# Minibinder mutations against a Sphingomonadaceae VOC domain protein

A tryptophan, followed by a proline in a surface loop, was the most distinctive residue of the site on this target, a VOC domain-containing protein from Sphingomonadaceae. Nearby lay an aspartate-rich loop and a β-strand with backbone groups available for pairing. All structures and binding effects described here were computed, and none were measured.

Target sequence: MDGSAGAFGPLFQIGYVTRNIQFGLATLDGMGATRIDLLEDYRDTDGNPVMIRALSHLMLGDIEIELIEPRPDWPSVYLDALPDRSDQIALHHLGYRQPDVKAWEEVRERALASGLSIAMEGATPRARFAYLDTCDSVGHFTEIVFREESASV

Starting minibinder, 89 residues: MKIFVNLRPAKDNPGQVILDVVYIKASQASEVNIRDFFRDDFNPSKYAGYDYTWPRQRLPYSRKTLDLVRRMIASSKPEDVEYFGDLLN

Co-folded model of the target and the binder:
Amino acid sequence: MDGSAGAFGPLFQIGYVTRNIQFGLATLDGMGATRIDLLEDYRDTDGNPVMIRALSHLMLGDIEIELIEPRPDWPSVYLDALPDRSDQIALHHLGYRQPDVKAWEEVRERALASGLSIAMEGATPRARFAYLDTCDSVGHFTEIVFREESASV
Amino acid sequence: MKIFVNLRPAKDNPGQVILDVVYIKASQASEVNIRDFFRDDFNPSKYAGYDYTWPRQRLPYSRKTLDLVRRMIASSKPEDVEYFGDLLN
Repeated sequence: MDGSAGAFGPLFQIGYVTRNIQFGLATLDGMGATRIDLLEDYRDTDGNPVMIRALSHLMLGDIEIELIEPRPDWPSVYLDALPDRSDQIALHHLGYRQPDVKAWEEVRERALASGLSIAMEGATPRARFAYLDTCDSVGHFTEIVFREESASV
Repeated sequence: MKIFVNLRPAKDNPGQVILDVVYIKASQASEVNIRDFFRDDFNPSKYAGYDYTWPRQRLPYSRKTLDLVRRMIASSKPEDVEYFGDLLN
């Protein structure tokens, strides 16, 4: 009984990985999701490749879907979760949102104290994120996220 | 963007490496101590006024991982990327 606040705060996102973002978009469209954005062949401002080749966010009812096509030649936590075929998508994570950086840090520290490891974490000036490795217990990563409200990031 | 890459064995798990990548505006790269991002205890709020992205990953300590990191570095423009450490010798 960990109340409405839960150990991780509210669930806000379901993350999927795929070898073929266009197939994933078509699948999610068929399930009634509405696309918010699409970045294809994503690169930094100087044209250097980054971890993610293509990325889309969609709404399925009140839940945000994050659809990720990672670069196959770039090391990432997304690669081992990829399905075998390009006509598949696979669950990668459930995402939980914290209201501020202090709350995010407290959840992070409690997770580490409980024996969970962090497979990936990161920071920008306005965000913090971490993938807790819950794969052996629940079959997917647990993501904790703080994002600044003022930026609509 | 400047891209700074560090790869090191994980102190708490000999089967893992820690990969740090820092993406930061070229104009800001000399204004921060990039090695701060490679410390286990670094708090990124120190550089709240800077435009960076800092993913840190725990990956298997394996030939496949080291090869992928080598490919990541090689796929970036040499003038934009700097690799720290000795693990990829």

The binder's third strand paired with the target's strand through backbone hydrogen bonds from W54, R56 and R58 to target A123, E121 and A119. Each design below added one mutation to the best design so far and was compared with it.

## The N48 loop and the paired strands

The first design carried K77→T in a binder loop. The lysine had hydrogen-bonded to the backbone of target D46 and, through its own backbone, to target N48. The predicted effect was neutral, and the mutation was not kept. Threonine lost the bond to D46, retained the backbone bond and added a side-chain bond to N48, so one polar contact may have replaced another.

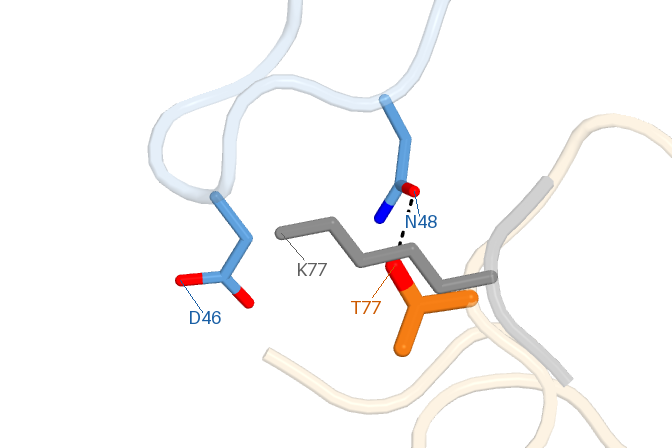
Binder K77→T beside target D46 and N48, with the old side chain in gray, the new one in orange and target residues in blue. The close-ups each come from a single predicted structure, whose polar contacts are dashed; the discussion ignores those that don't recur across predictions.

Y52→H changed a residue of the binder's third strand whose ring had rested against target A123, T124 and P125. By the score this design was level with the start, and tyrosine stayed. The smaller, more polar histidine only grazed those residues. Elsewhere, binder S45 gained a hydrogen bond to target E105 and binder Q57 met target M51 and V77, which may have offset the looser fit.

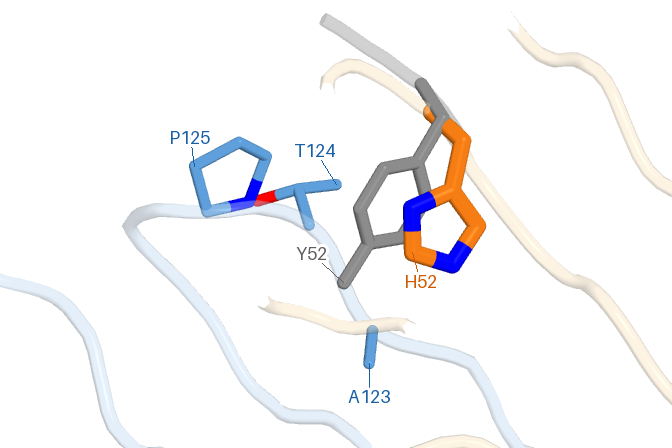
Binder Y52→H with target A123, T124 and P125.

Further along the strand, R56→Q replaced the arginine whose backbone paired with target E121. The mutation was predicted to impair binding and was dropped. Glutamine made the same backbone bond, so the contacts did not explain the loss. A positive charge near the acidic E121 may have been useful, although no steady salt bridge was seen.

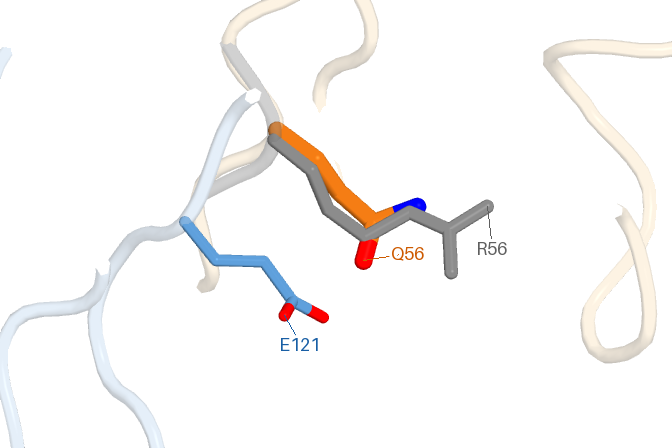
Binder R56→Q next to target E121.

Y52→S put a small polar side chain in place of the ring that covered target A123, T124 and P125. The predicted effect was strongly negative, and the design was discarded. Serine touched only T124. Binder P44 also lost target A123 and R128, while binder Y23 shifted from target V50 to D44 and binder P55 gained target M120 and F129. Serine was probably too small to cover the patch, and the interface appeared to rearrange around the gap.

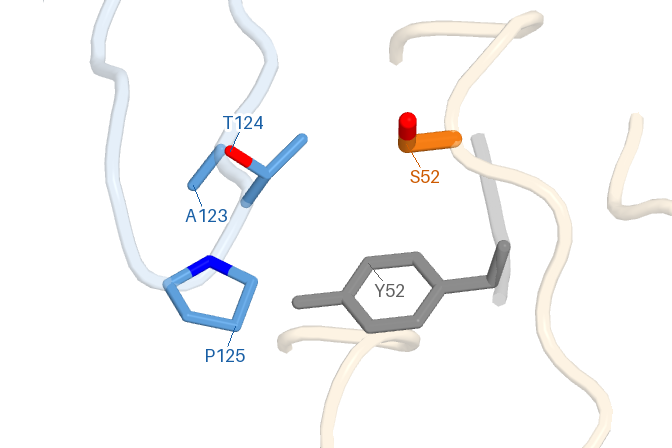
Binder Y52→S with target A123, T124 and P125.

In a binder loop, S45→A removed a hydroxyl that had hydrogen-bonded to target R128. Predicted binding was essentially unchanged, and serine was retained. Alanine made only faint contact with R128. The bond seemed to contribute little, as is common where water can serve as an alternative partner.

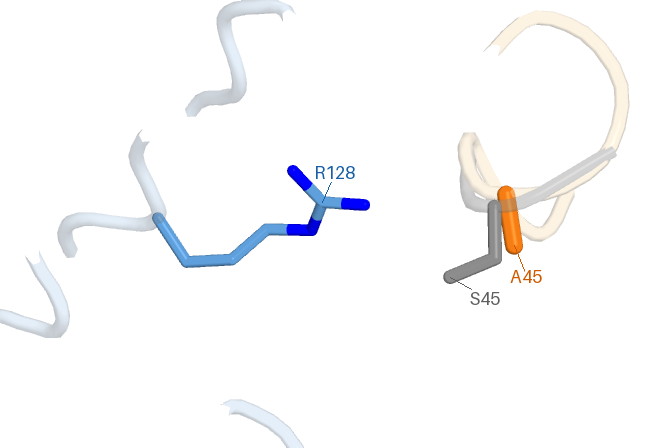
Binder S45→A beside target R128.

## The P75 loop, the strand pair and the periphery

L68→D introduced a charge into the binder's third helix, where leucine had leaned on target D73 and P75. The design was computed to be neither favorable nor unfavorable and was not carried forward. Aspartate still touched P75 but no longer D73. Such tolerance suggested that the position was exposed enough for a carboxylate to stay solvated.

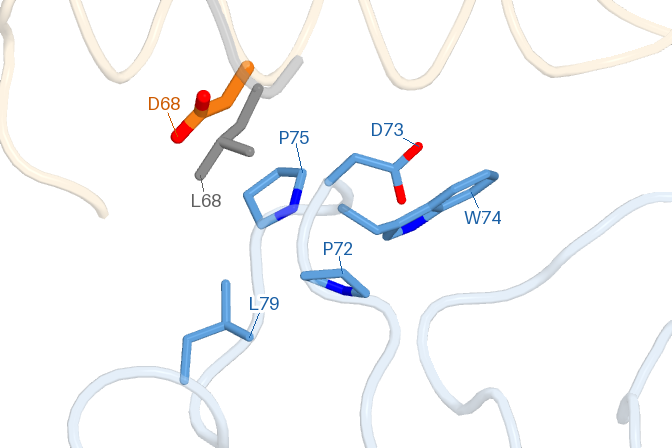
Binder L68→D by the target segment P72–P75 and L79.

Y52→F removed just the hydroxyl from the tyrosine lying against target A123, T124 and P125. This mutation was predicted to improve binding, and the result became the best design so far. Phenylalanine touched the same residues, so no new contact accounted for the gain. A plain aromatic ring may have suited this largely nonpolar patch by covering it without a hydroxyl to desolvate.

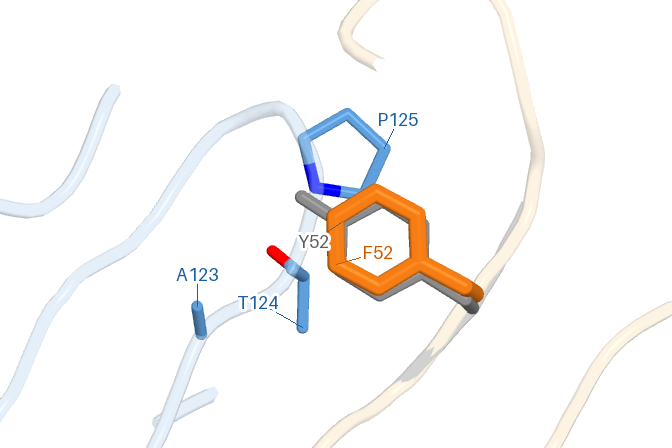
Binder Y52→F with target A123, T124 and P125.

With F52 in place, Y61→D altered a binder loop residue that had no lasting contact with the target. The predicted effect was negligible, so the tyrosine remained. Aspartate made no lasting contact either, and the position probably lay too far from the interface for its size or charge to matter.

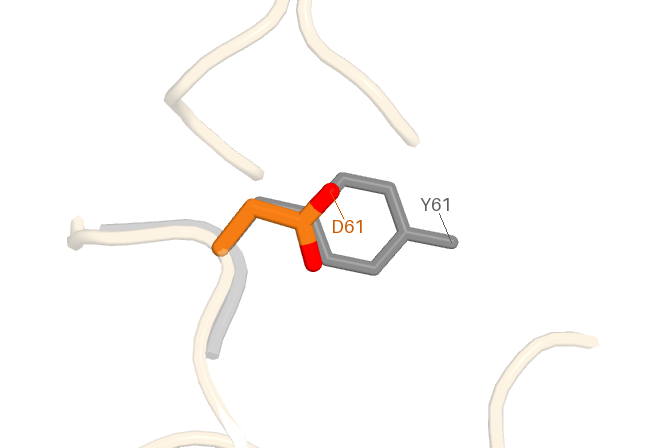
Binder Y61→D, with no target residue near enough to be shown.

R56→E reversed the charge of the binder residue whose backbone bonded to target E121. The design was inferior by the score, and arginine was kept. The backbone bond survived, but the new carboxylate sat close to that of E121, where repulsion was likely. Since neutral glutamine had also done worse, the loss of arginine's positive charge was a plausible common cause.

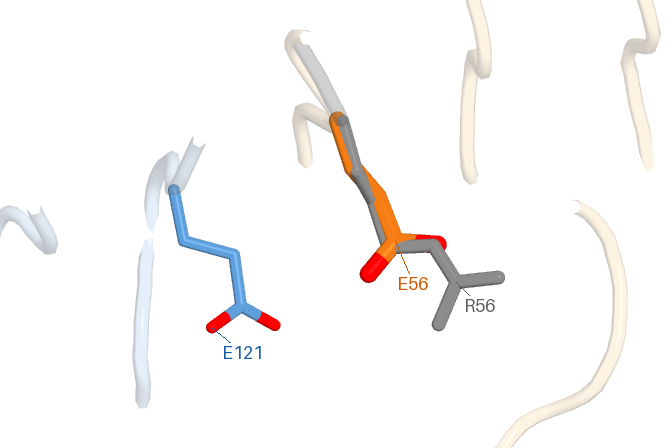
Binder R56→E next to target E121.

## The surface from V50 and M51 to P75

On the binder's second strand, Y23→S removed a ring that had touched target V50. It left predicted binding about where it was and was not adopted. Serine had no steady partner on the target, and binder T53 lost target T124. Binder V21 and L59, however, picked up target W74 and V77 respectively. The V50 contact appeared dispensable, or at least easily compensated.

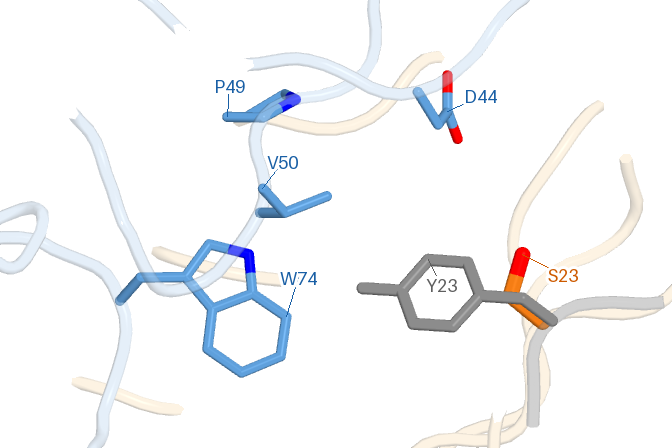
Binder Y23→S near target D44, P49, V50 and W74.

P55→F changed a proline in the middle of the binder's pairing strand, where it had touched target M51. The mutation was computed to be favorable, and the design with both F52 and F55 became the best so far. Phenylalanine kept M51 and also reached target M120 and F129. Its binder neighbor W54 settled against target E121, G122 and A123, while binder Y23 lost its contact with V50.

The two methionines and the phenylalanine of the target formed a hydrophobic cluster that a large ring probably filled better than proline. Removing proline, which fits poorly in most β-strands, may also have eased the pairing. This one mutation could not separate the two effects.

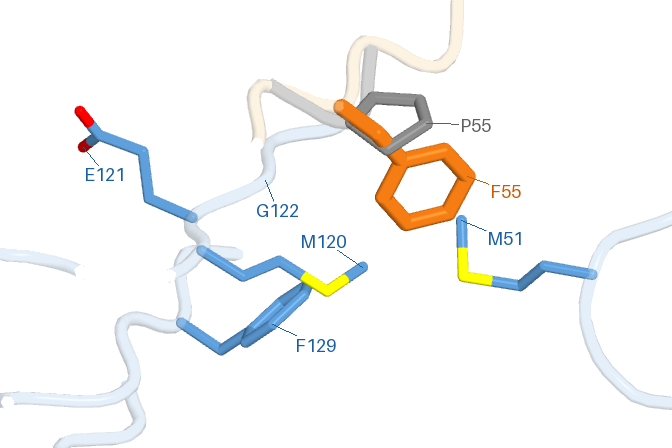
Binder P55→F among target M51, M120, E121, G122 and F129.

L19→N placed a polar amide on the binder's second strand, where leucine had lain against target P75. The predicted effect was negative, and leucine was kept. Asparagine made no steady target contact, and the pose shifted. Binder M1, I3 and P44 lost their respective contacts with target D46, N48 and A123. Binder Y23 now touched target M51 and hydrogen-bonded to W74, and the backbone of binder F42 bonded to target R108. The leucine had probably helped seat the binder on the nonpolar proline ring, though it may also have supported the binder's own fold.

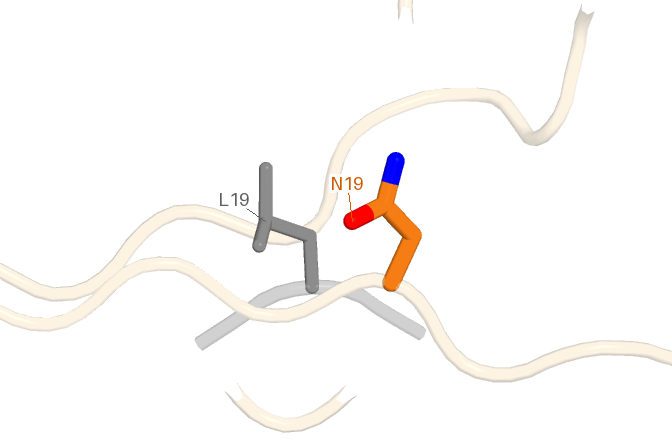
Binder L19→N, with the old binder overlaid on the new pose and no target residue near enough to be shown.

## The rim at N48, P125 and W74

S76→Q lengthened a binder loop residue that had only brushed target N48 and W74. The score did not separate this design from the best so far, and serine stayed. Glutamine lay against N48 and hydrogen-bonded to it, while binder N43 gained a bond to target E105 and binder Q57 a contact with target V77. Binder I3 lost N48, however, and K77 lost its bonds to D46 and N48. The loop seemed to exchange partners without net benefit.

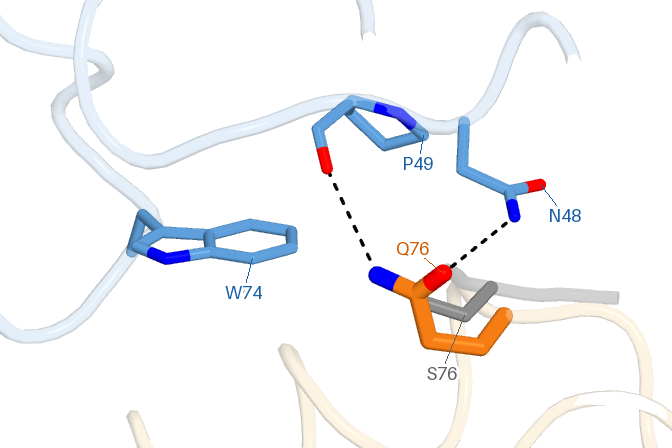
Binder S76→Q near target N48, P49 and W74.

F52→Y restored the hydroxyl to the binder ring covering target A123, T124 and P125, this time with F55 present. No clear change in binding was predicted, and F52 was carried forward. Tyrosine touched the same residues only lightly. The looser contact fitted the earlier preference for phenylalanine, but the level outcome suggested that this preference was modest or depended on the rest of the strand.

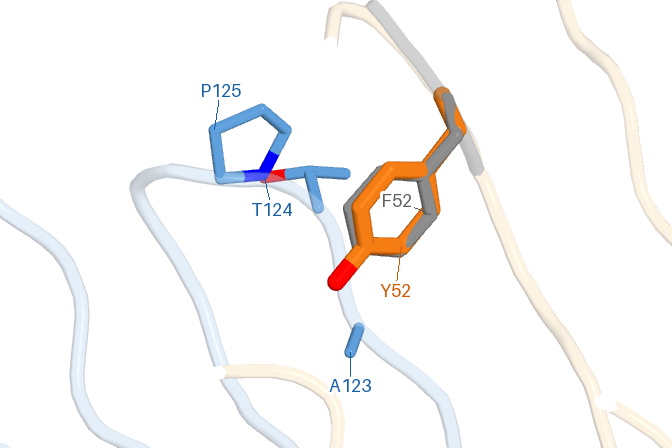
Binder F52→Y with target A123, T124 and P125.

Y23→F took the hydroxyl off a binder ring that by then just skimmed target D44, P49, V50 and W74. The predicted effect was neutral, and the mutation was not kept. Phenylalanine sat more firmly against V50 and W74. Binder Q57 and M72 gained hydrogen bonds to the backbone of target S76 and D73 respectively. Binder L59 moved from target S76 and V77 to P75, which binder V69 no longer touched. As with serine at this position, contacts appeared to be redistributed with little overall gain or loss.

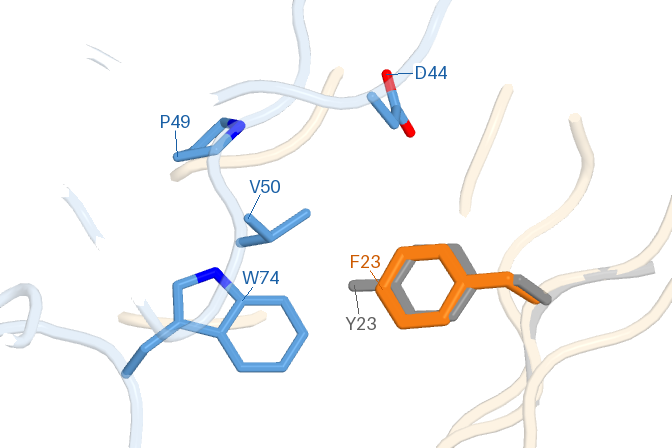
Binder Y23→F near target D44, P49, V50 and W74.

## The complex as a whole

The best design overall carried Y52→F and P55→F. It was far superior to the start by the score, and its interface was predicted with confidence.

Final sequence: MKIFVNLRPAKDNPGQVILDVVYIKASQASEVNIRDFFRDDFNPSKYAGYDFTWFRQRLPYSRKTLDLVRRMIASSKPEDVEYFGDLLN

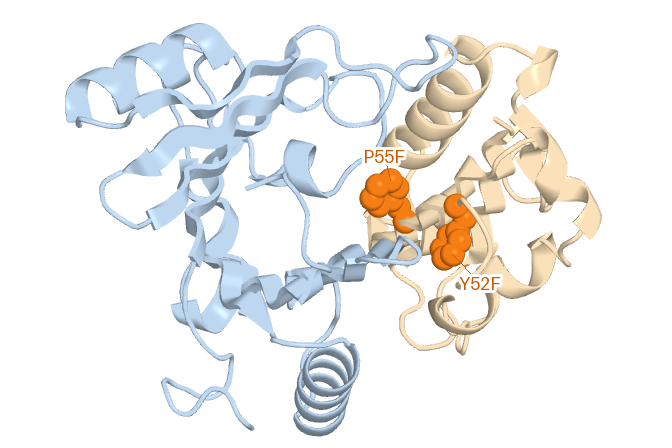
The whole final complex, with the target in pale blue, the binder in pale orange and the side chains that differ from the start as orange spheres.

The predictions favored a binder that paired a strand with target A119, E121 and A123 and carried suitable side chains along it. Binder position 55 did better with phenylalanine than proline, reaching target M51, M120 and F129. Position 52 called for an aromatic ring over target A123–P125, with phenylalanine preferred in one comparison and level with tyrosine in another. Arginine was the best residue tried at position 56, opposite E121, and leucine was preferred at position 19, against P75. Binder W54, Q57 and M72 also formed part of the modelled interface but were never varied.

The predictions argued against a small polar residue at 52, a neutral amide or an acid at 56, and asparagine at 19. Binder positions 23, 45, 61, 68, 76 and 77 tolerated the substitutions tried, and new hydrogen bonds to target N48 brought no predicted gain. What the models rewarded on this target was nonpolar coverage beside the paired strands.